Tuning an antibody against a RelE/ParE family toxin

How does an antibody grip a surface where greasy side chains sit among charged ones? Covering nonpolar groups is generally favorable, but taking water away from a charge is costly unless a new partner replaces it. The helices and strand of this site, on a bacterial RelE/ParE family toxin from a type II toxin-antitoxin system, pose that problem. All structures and binding effects here are computed estimates that have not been checked by experiment.

Target sequence: MTYQIEYTESAIDDIAYFKKYERVLIVTAIEEQLTYEPIREVRNRKPMGANALARWEVRVGKYRIFYDVEVLDRVVLIKAVGWKAHNTLYIRGKEYPL

Starting antibody Fv: VH: QVQLQESGAGLVKPSETLSLTCGVAGGSINTYAWSWIRQPPGKGLEWIGEINRLIPANYNPSLKSRVTISVDTSKSQFSLKLSSVTAADTAVYYCARGKMRVLTGSYFRYWGQGTLVTVSS VL: DIQMTQSPSILSASVGDRVTITCRASQSIGSNLAWYQQKPGKAPTLVIYDASKLQSGVPSRFSGTESGTEFTLTISSLQPDDFATYYCQQYRNLPLTFGQGTKLEIK

This is the structural model for those sequences.
Amino acid sequence: MTYQIEYTESAIDDIAYFKKYERVLIVTAIEEQLTYEPIREVRNRKPMGANALARWEVRVGKYRIFYDVEVLDRVVLIKAVGWKAHNTLYIRGKEYPL
Amino acid sequence: QVQLQESGAGLVKPSETLSLTCGVAGGSINTYAWSWIRQPPGKGLEWIGEINRLIPANYNPSLKSRVTISVDTSKSQFSLKLSSVTAADTAVYYCARGKMRVLTGSYFRYWGQGTLVTVSS
Amino acid sequence: DIQMTQSPSILSASVGDRVTITCRASQSIGSNLAWYQQKPGKAPTLVIYDASKLQSGVPSRFSGTESGTEFTLTISSLQPDDFATYYCQQYRNLPLTFGQGTKLEIK
Repeated sequence: MTYQIEYTESAIDDIAYFKKYERVLIVTAIEEQLTYEPIREVRNRKPMGANALARWEVRVGKYRIFYDVEVLDRVVLIKAVGWKAHNTLYIRGKEYPL
Repeated sequence: QVQLQESGAGLVKPSETLSLTCGVAGGSINTYAWSWIRQPPGKGLEWIGEINRLIPANYNPSLKSRVTISVDTSKSQFSLKLSSVTAADTAVYYCARGKMRVLTGSYFRYWGQGTLVTVSS
Repeated sequence: DIQMTQSPSILSASVGDRVTITCRASQSIGSNLAWYQQKPGKAPTLVIYDASKLQSGVPSRFSGTESGTEFTLTISSLQPDDFATYYCQQYRNLPLTFGQGTKLEIK
């Protein structure tokens, strides 16, 4: 049972901030990890608490991918993409408080 | 509810440039990949190329020297230009929406209705 | 470039028949294979994606399978609406390529 991956405009802008090889890694990981069971909690994929980014997070190395899931329509919506450095989340180069 | 509609001249003279526009309604143009595909009358389908927000356009090597695909975000349109046309370029031209991918291609869930372009003197 | 070879080119069948159309890739493409239905004067419509997954709104009599580089589209009980031309398409590598088509016509 598979989910369709969709992106917000903001998420596309977040991804476009990265170098090309990083965009490839990020998009590939989104496809590989979120097409199946995107709401199953595992080591690198967890539900988020109340916050402004999204309901779910998946971790791929330094990258952080924030997404919502519409279970009835089988859609994963990518809301934001950033990276962590020194325990701080950055989105398009700006520090984002969690 | 995504709707795609091709438009442009249906008749093009040999050696001139074929130019088509695809209007996109009911969705964001920046979050998907967009392709042009053609079909000569009575024949099969040929992928021309694609464009998306994340990487430069990719073209079928058989057409690459003659093809430009571009996007006008403000008009929610993307376009095809095919230069130096001959009778062999006579075909129905389709625009289509694919998934956002950066290394591979996609299948096409949404297609325009197609527009016939005839190359004739 | 990956060549997609369909067989048969023309298939004559009757309503109620079980029909199978095959598509062979010239190299491994994993499950990156789609099937389209096209009626005269109309755009193709997606039937199967990822080799075996049924597109939303497509009748369950359609199914797809894969074995190595061979892919099949099966219609379990042919309906009048199913007479059309069918194309496979690989999306593993650029350029994207289609099979030459299989015309399914009424016997």

HC and LC mark residues of the antibody's heavy and light chains, numbered sequentially along each chain instead of by an antibody scheme. Each mutant is made from, and compared with, the parent sequence, meaning the best design so far.

Problem: HC S28, in CDR-H1, rests against target E9 and hydrogen bonds to it. What does HC S28V do to affinity for the target?

Solution: It is predicted to leave affinity about the same, so the parent sequence stays. Valine still touches target E9 but has no hydroxyl, which suggests that the hydrogen bond is worth little.

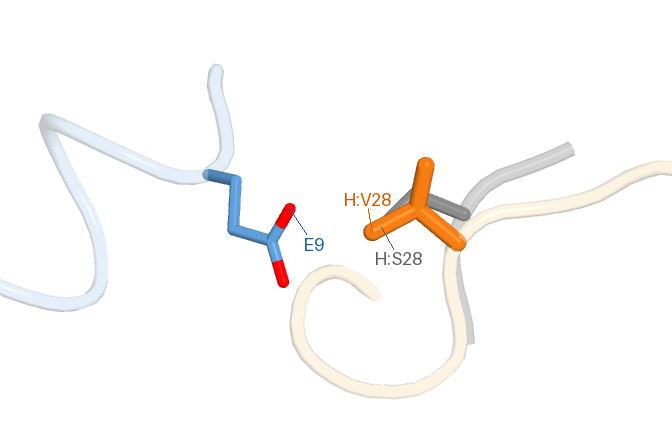
HC S28V beside target E9, with the old side chain in gray, the new one in orange and target residues in blue. The close-ups each come from a single predicted structure, whose polar contacts are dashed; the discussion ignores those that don't recur across predictions.

Problem: HC L103, in CDR-H3, lies against target V24. If we make HC L103I, do we lose affinity?

Solution: No, modeled affinity is kept, though the mutation is not carried forward. Isoleucine meets target T28 instead, a turn along the helix, apparently trading one contact for a comparable one.

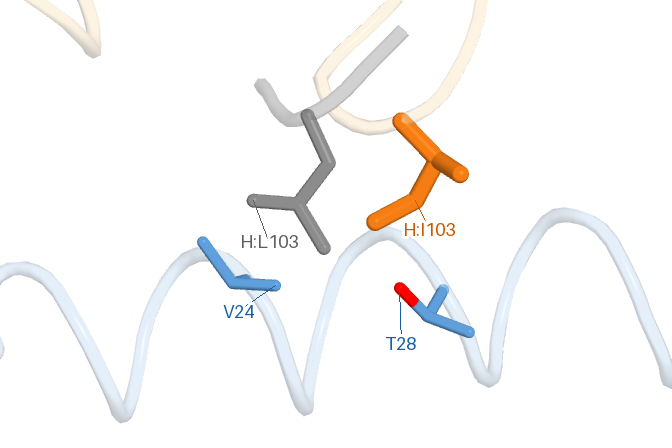
HC L103I with target V24 and T28.

Problem: Consider HC M100R, which replaces a CDR-H3 methionine nestled against target Y7 and I12. Does it raise, lower or preserve binding?

Solution: It lowers predicted binding sharply, and methionine stays. The mutant cannot be placed reliably on the target, so its contacts are unknown. A likely cause is the cost of bringing a charge into a nonpolar patch.

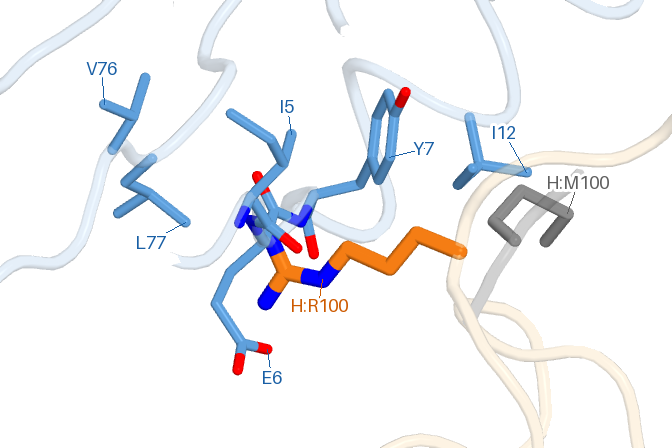
HC M100R laid onto the parent's pose, with target I5, E6, Y7, I12, V76 and L77.

Problem: HC K99, in CDR-H3, only grazes target Q4 and E31. Is HC K99L a neutral change as far as binding goes?

Solution: No, it is predicted to be beneficial, and it enters the parent sequence. Leucine itself merely brushes target Q4, but HC V102 and HC L103 gain backbone hydrogen bonds to target E31, and HC L103 also settles against that glutamate. Removing a poorly paired charge may help the whole loop seat itself.

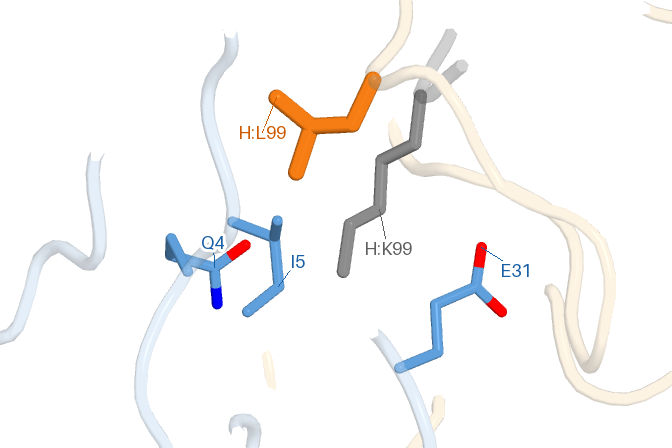
HC K99L with target Q4, I5 and E31.

Problem: HC S28 hydrogen bonds to target E9, while HC V102 in CDR-H3 touches target V27 and makes a backbone hydrogen bond to target E31. Is HC S28I + V102R tolerated without loss of affinity?

Solution: No, much of the predicted affinity is lost, and the pair is dropped. Isoleucine touches target E9, and arginine keeps the backbone bond but shifts to target V24. HC T31 loses contact with target Y7 and T8, and LC D50 loses its hydrogen bond to target Q4. Since valine is tolerated at HC 28, the bulky, charged arginine is the likelier cause, although neither mutation is tested alone.

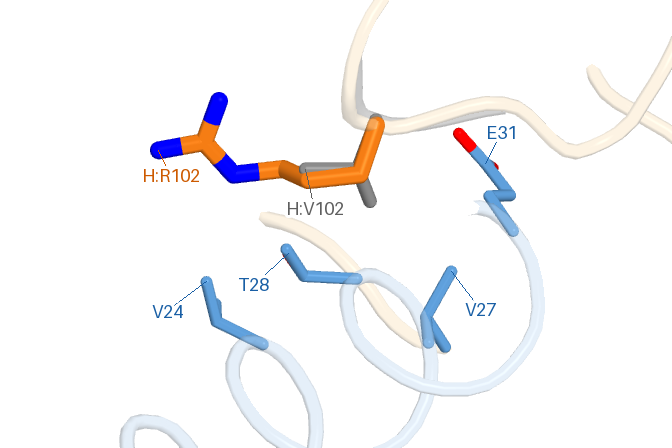
HC V102R with target V24, V27, T28 and E31.

Problem: HC Y32, in CDR-H1, hydrogen bonds to target E6. Please excuse the basic question, but what does HC Y32L do to affinity?

Solution: It reduces computed affinity, so tyrosine stays. Leucine finds no lasting contact, HC T31 parts from target T8, and the bond between LC D50 and target Q4 disappears. Tyrosine's reach and hydroxyl probably help hold the antibody against the target's strand.

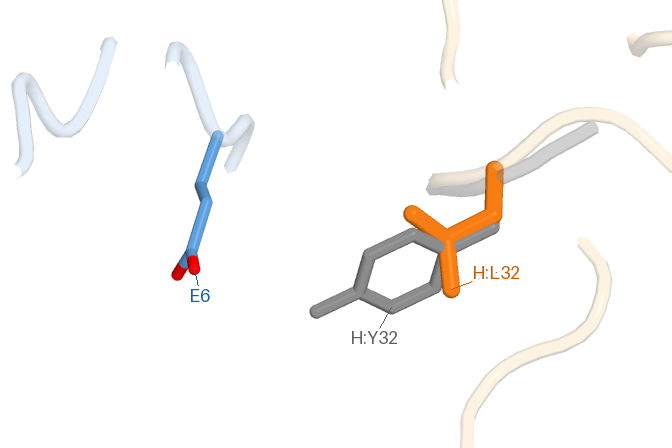
HC Y32L with target E6.

Problem: HC L103 now lies across target T28, E31 and E32, with a backbone hydrogen bond to target E31. If we make HC L103Y, do we lose affinity?

Solution: Yes, predicted affinity falls, and leucine is retained. Tyrosine only skims target T28, the backbone bond is gone, and LC K53 loses a hydrogen bond to target T2. Given the earlier tolerance of isoleucine, this spot seems to fit a medium aliphatic side chain better than a large ring.

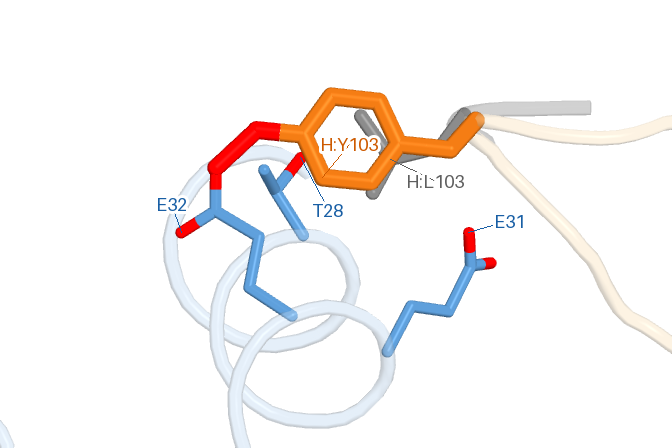
HC L103Y with target T28, E31 and E32.

Problem: Consider HC L54Y + V102K. HC L54, in CDR-H2, contacts target I12, I15, A16 and R23, and HC V102 contacts target V27; they make backbone hydrogen bonds to target R23 and E31, respectively. Does the pair raise, lower or preserve binding?

Solution: It greatly lowers modeled binding and is discarded. No trustworthy arrangement of the complex emerges. Tyrosine may crowd the leucine's niche, and lysine may put a charge against nonpolar surface, but their effects cannot be separated.

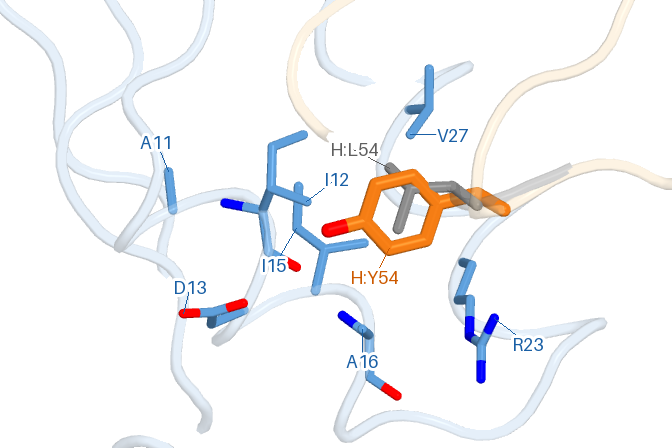
HC L54Y laid onto the parent's pose, among target residues including I12, I15, A16 and R23.

Problem: HC I55, in CDR-H2, touches target V24. Is HC I55F neutral for binding?

Solution: No, it is computed to be beneficial and joins the parent sequence. Phenylalanine spreads over target R23, V24 and V27, and this wider coverage of the helix plausibly explains the gain. Elsewhere, HC L54 stops leaning on target R23, and HC R101 shifts its packing from target E31 to target I5.

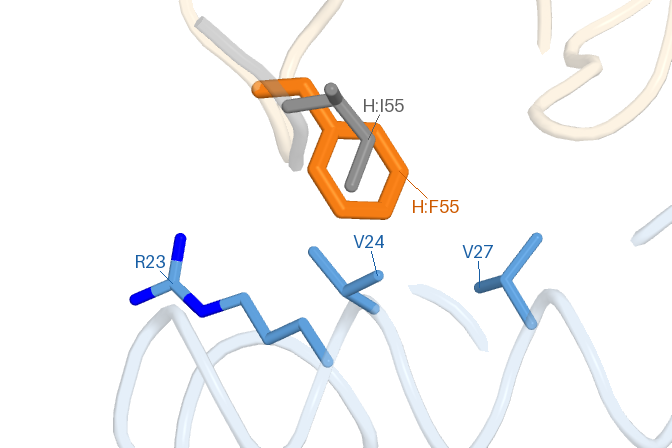
HC I55F with target R23, V24 and V27.

Problem: HC R53, in CDR-H2, rests on target I12 and forms a salt bridge with target D13. Is HC R53K tolerated without loss of affinity?

Solution: Yes, predicted affinity is essentially unchanged, and the parent sequence stands. Lysine keeps the contact with target I12 without the salt bridge, while HC R101 no longer packs against target I5. The bridge seems to add little, as is common when water competes for the charges.

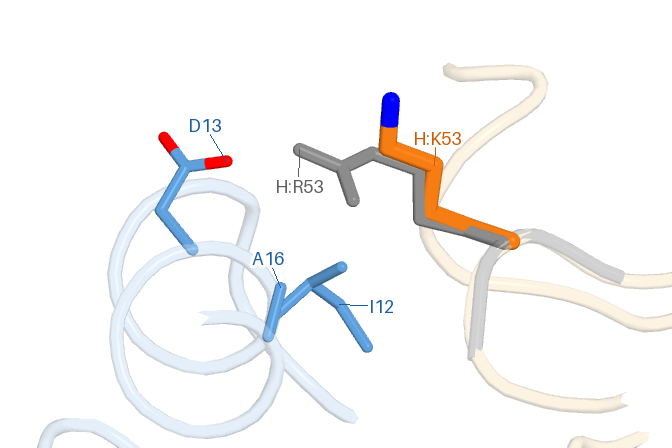
HC R53K with target I12, D13 and A16.

Problem: HC N30, in CDR-H1, hydrogen bonds to target E9. What does HC N30D do to affinity?

Solution: It leaves modeled affinity about where it is and is not adopted. Aspartate gives up the bond and puts a negative charge near target E9 and D13, and HC R101 again eases off target I5. These contacts do not explain why there is no clear penalty.

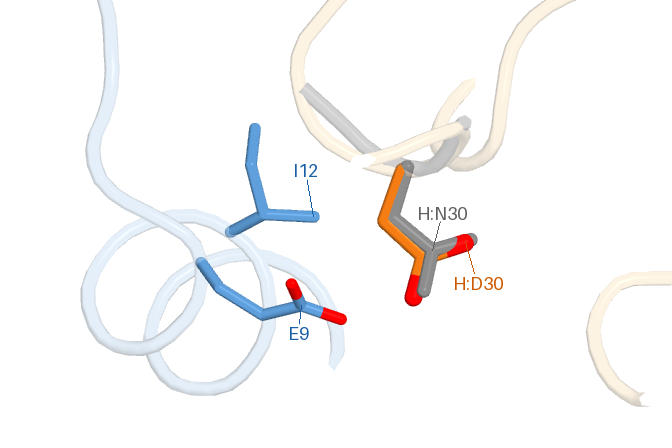
HC N30D with target E9 and I12.

Problem: HC S28 still touches and hydrogen bonds to target E9. If we make HC S28R, do we lose affinity?

Solution: No, affinity is expected to hold, and with no clear gain serine stays. Arginine lies against target E9 without forming a salt bridge. Packing is lost between HC T31 and target T8 and between HC R101 and target I5. As with valine, the position appears undemanding.

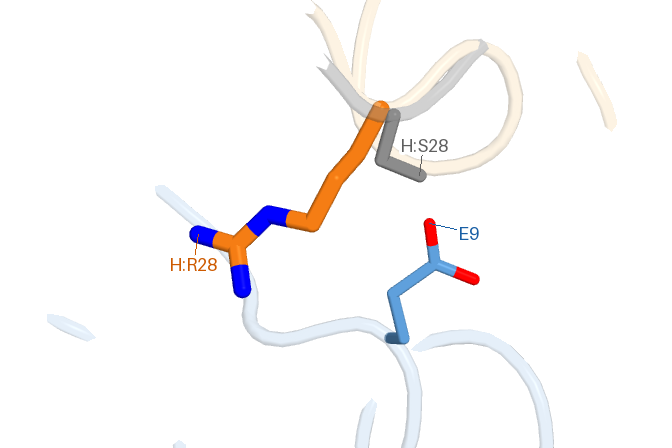
HC S28R with target E9.

Problem: Consider HC T31M + LC D50P. HC T31, in CDR-H1, contacts target Y7, T8, E9 and I12, and LC D50, in CDR-L2, hydrogen bonds to target Q4. Does the pair raise, lower or preserve binding?

Solution: It roughly preserves predicted binding, and neither mutation is kept. Methionine contacts only target T8 and E9, and proline just reaches target T2. HC R101 lets go of target I5 and HC S28 stops packing against target E9, while HC L54 again leans on target R23. The contacts alone do not show why these losses cost so little.

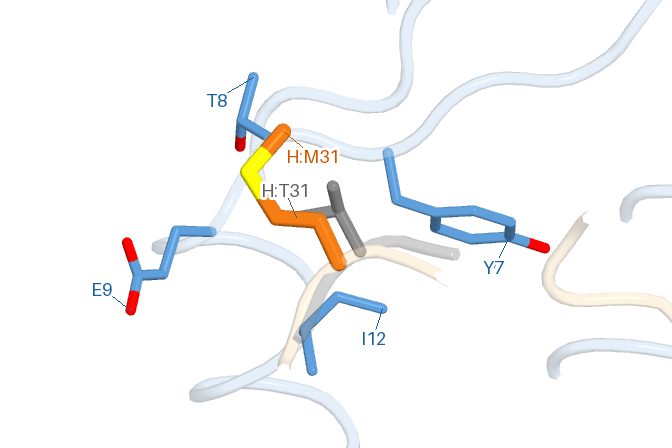
HC T31M with target Y7, T8, E9 and I12.

Problem: LC D50 hydrogen bonds to target Q4 in the parent sequence. Is LC D50L a neutral change?

Solution: Yes, it is about neutral in the prediction, so aspartate remains. Leucine sits against target T2, LC K53 loses its hydrogen bonds to that threonine, and HC R101 loses its packing with target I5. New nonpolar contact may offset the polar losses, or this edge may simply matter little.

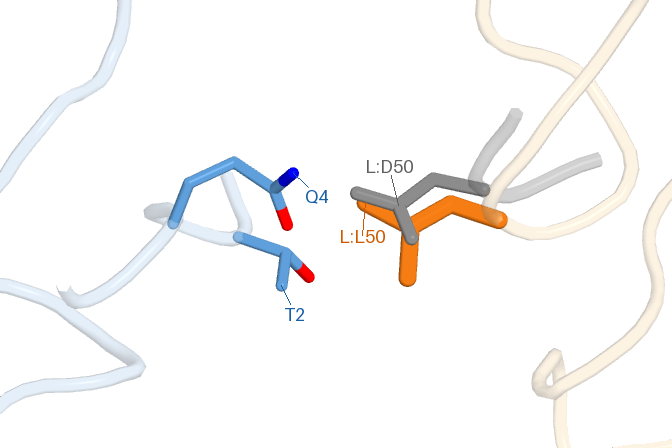
LC D50L with target T2 and Q4.

Problem: HC P56, in CDR-H2, has no consistent contact with the target, and HC M100 rests against target Y7. Is HC P56G + M100I tolerated without loss of affinity?

Solution: Yes, and predicted affinity even improves, so both mutations enter the parent sequence. Glycine likewise has no stable target contact, and isoleucine lightly brushes target Y7, I12 and E31, so the contacts offer no clear explanation. Glycine might relax CDR-H2, or isoleucine might steady CDR-H3, but neither can be credited alone.

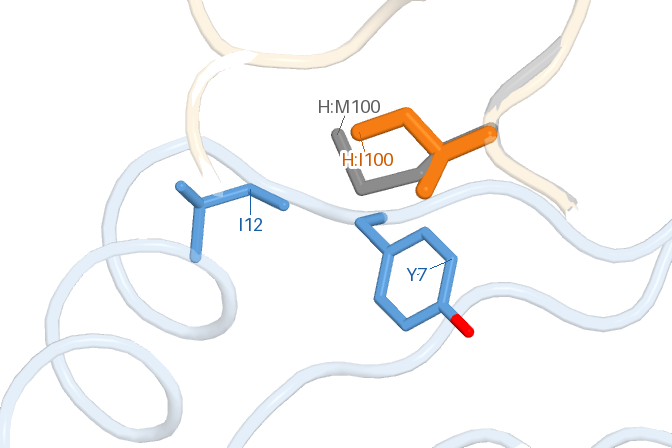
HC M100I with target Y7 and I12.

Problem: HC F55 covers target R23, V24 and V27. What does HC F55L do to affinity?

Solution: It leaves computed affinity much the same, and phenylalanine stays. Leucine touches target V24 and makes a backbone hydrogen bond to target K20, while HC R101 gains a hydrogen bond to target Q4. These bonds may make up for the smaller side chain, so a ring seems unnecessary in this background.

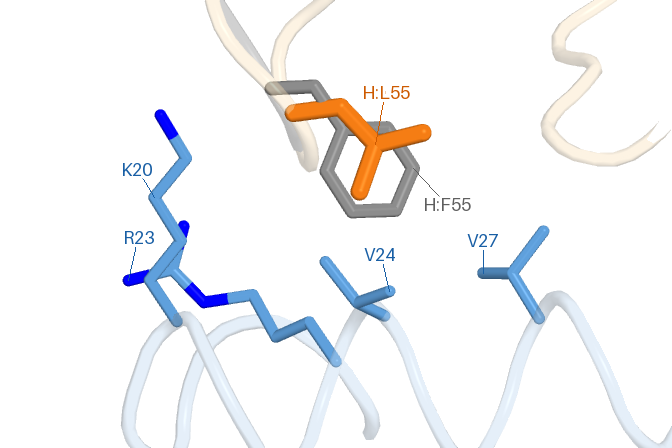
HC F55L with target K20, R23, V24 and V27.

Problem: HC R101, in CDR-H3, hydrogen bonds to the backbone of target I5 and lies against target E31. If we make HC R101Y, do we lose affinity?

Solution: No, modeled affinity is about level, and the parent sequence is unchanged. Tyrosine makes only glancing contact with target V27 and E31, but HC V102 gains contact with target V24, which may compensate.

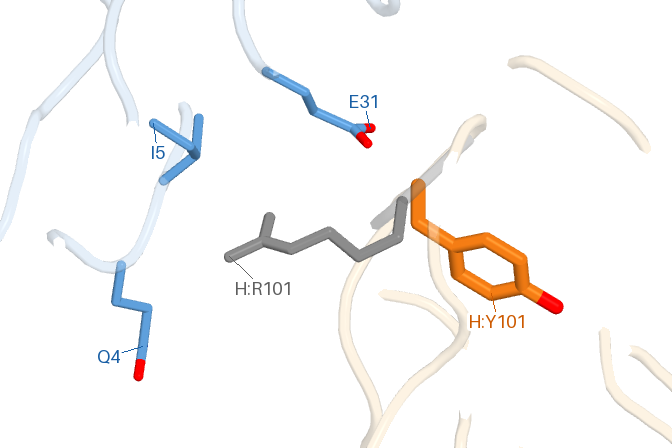
HC R101Y with target Q4, I5 and E31.

The best design overall carries HC I55F + P56G + K99L + M100I. It is predicted to bind far better than the starting antibody, and its interface is modeled with confidence.

Final sequence: VH: QVQLQESGAGLVKPSETLSLTCGVAGGSINTYAWSWIRQPPGKGLEWIGEINRLFGANYNPSLKSRVTISVDTSKSQFSLKLSSVTAADTAVYYCARGLIRVLTGSYFRYWGQGTLVTVSS VL: DIQMTQSPSILSASVGDRVTITCRASQSIGSNLAWYQQKPGKAPTLVIYDASKLQSGVPSRFSGTESGTEFTLTISSLQPDDFATYYCQQYRNLPLTFGQGTKLEIK

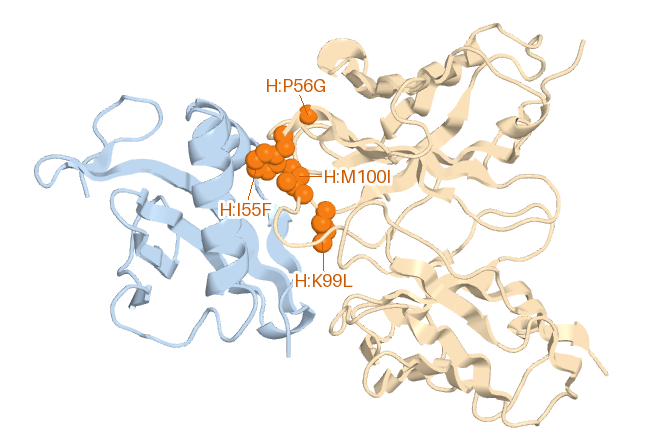
The final complex, with the target in pale blue, the antibody in pale orange and the side chains that differ from the start as orange spheres.

What, then, does this target want from a binder? The predictions favor nonpolar side chains of suitable size against its helices: HC L54 on target I12, I15 and A16, HC F55 on target R23, V24 and V27, HC V102 on target V27, and HC L103 on target T28, E31 and E32. Leucine at HC 55 and isoleucine at HC 103 serve about equally well in the backgrounds tested. Also favored are leucine at HC 99, which comes with backbone hydrogen bonds from CDR-H3 to target E31, and the combination of HC G56 with HC I100.

Along the target's strand, the predictions favor tyrosine at HC 32, within hydrogen bonding reach of target E6. Other polar contacts, from HC 28, 30, 53 and 101 and from LC 50, appear replaceable, so a hydrogen bond or salt bridge in a model is not enough to show that a residue matters.

The predictions argue against arginine at HC 100, tyrosine at HC 103 and leucine at HC 32. Long, positively charged side chains at HC 102 and tyrosine at HC 54 also look best avoided, although that evidence comes only from paired mutations.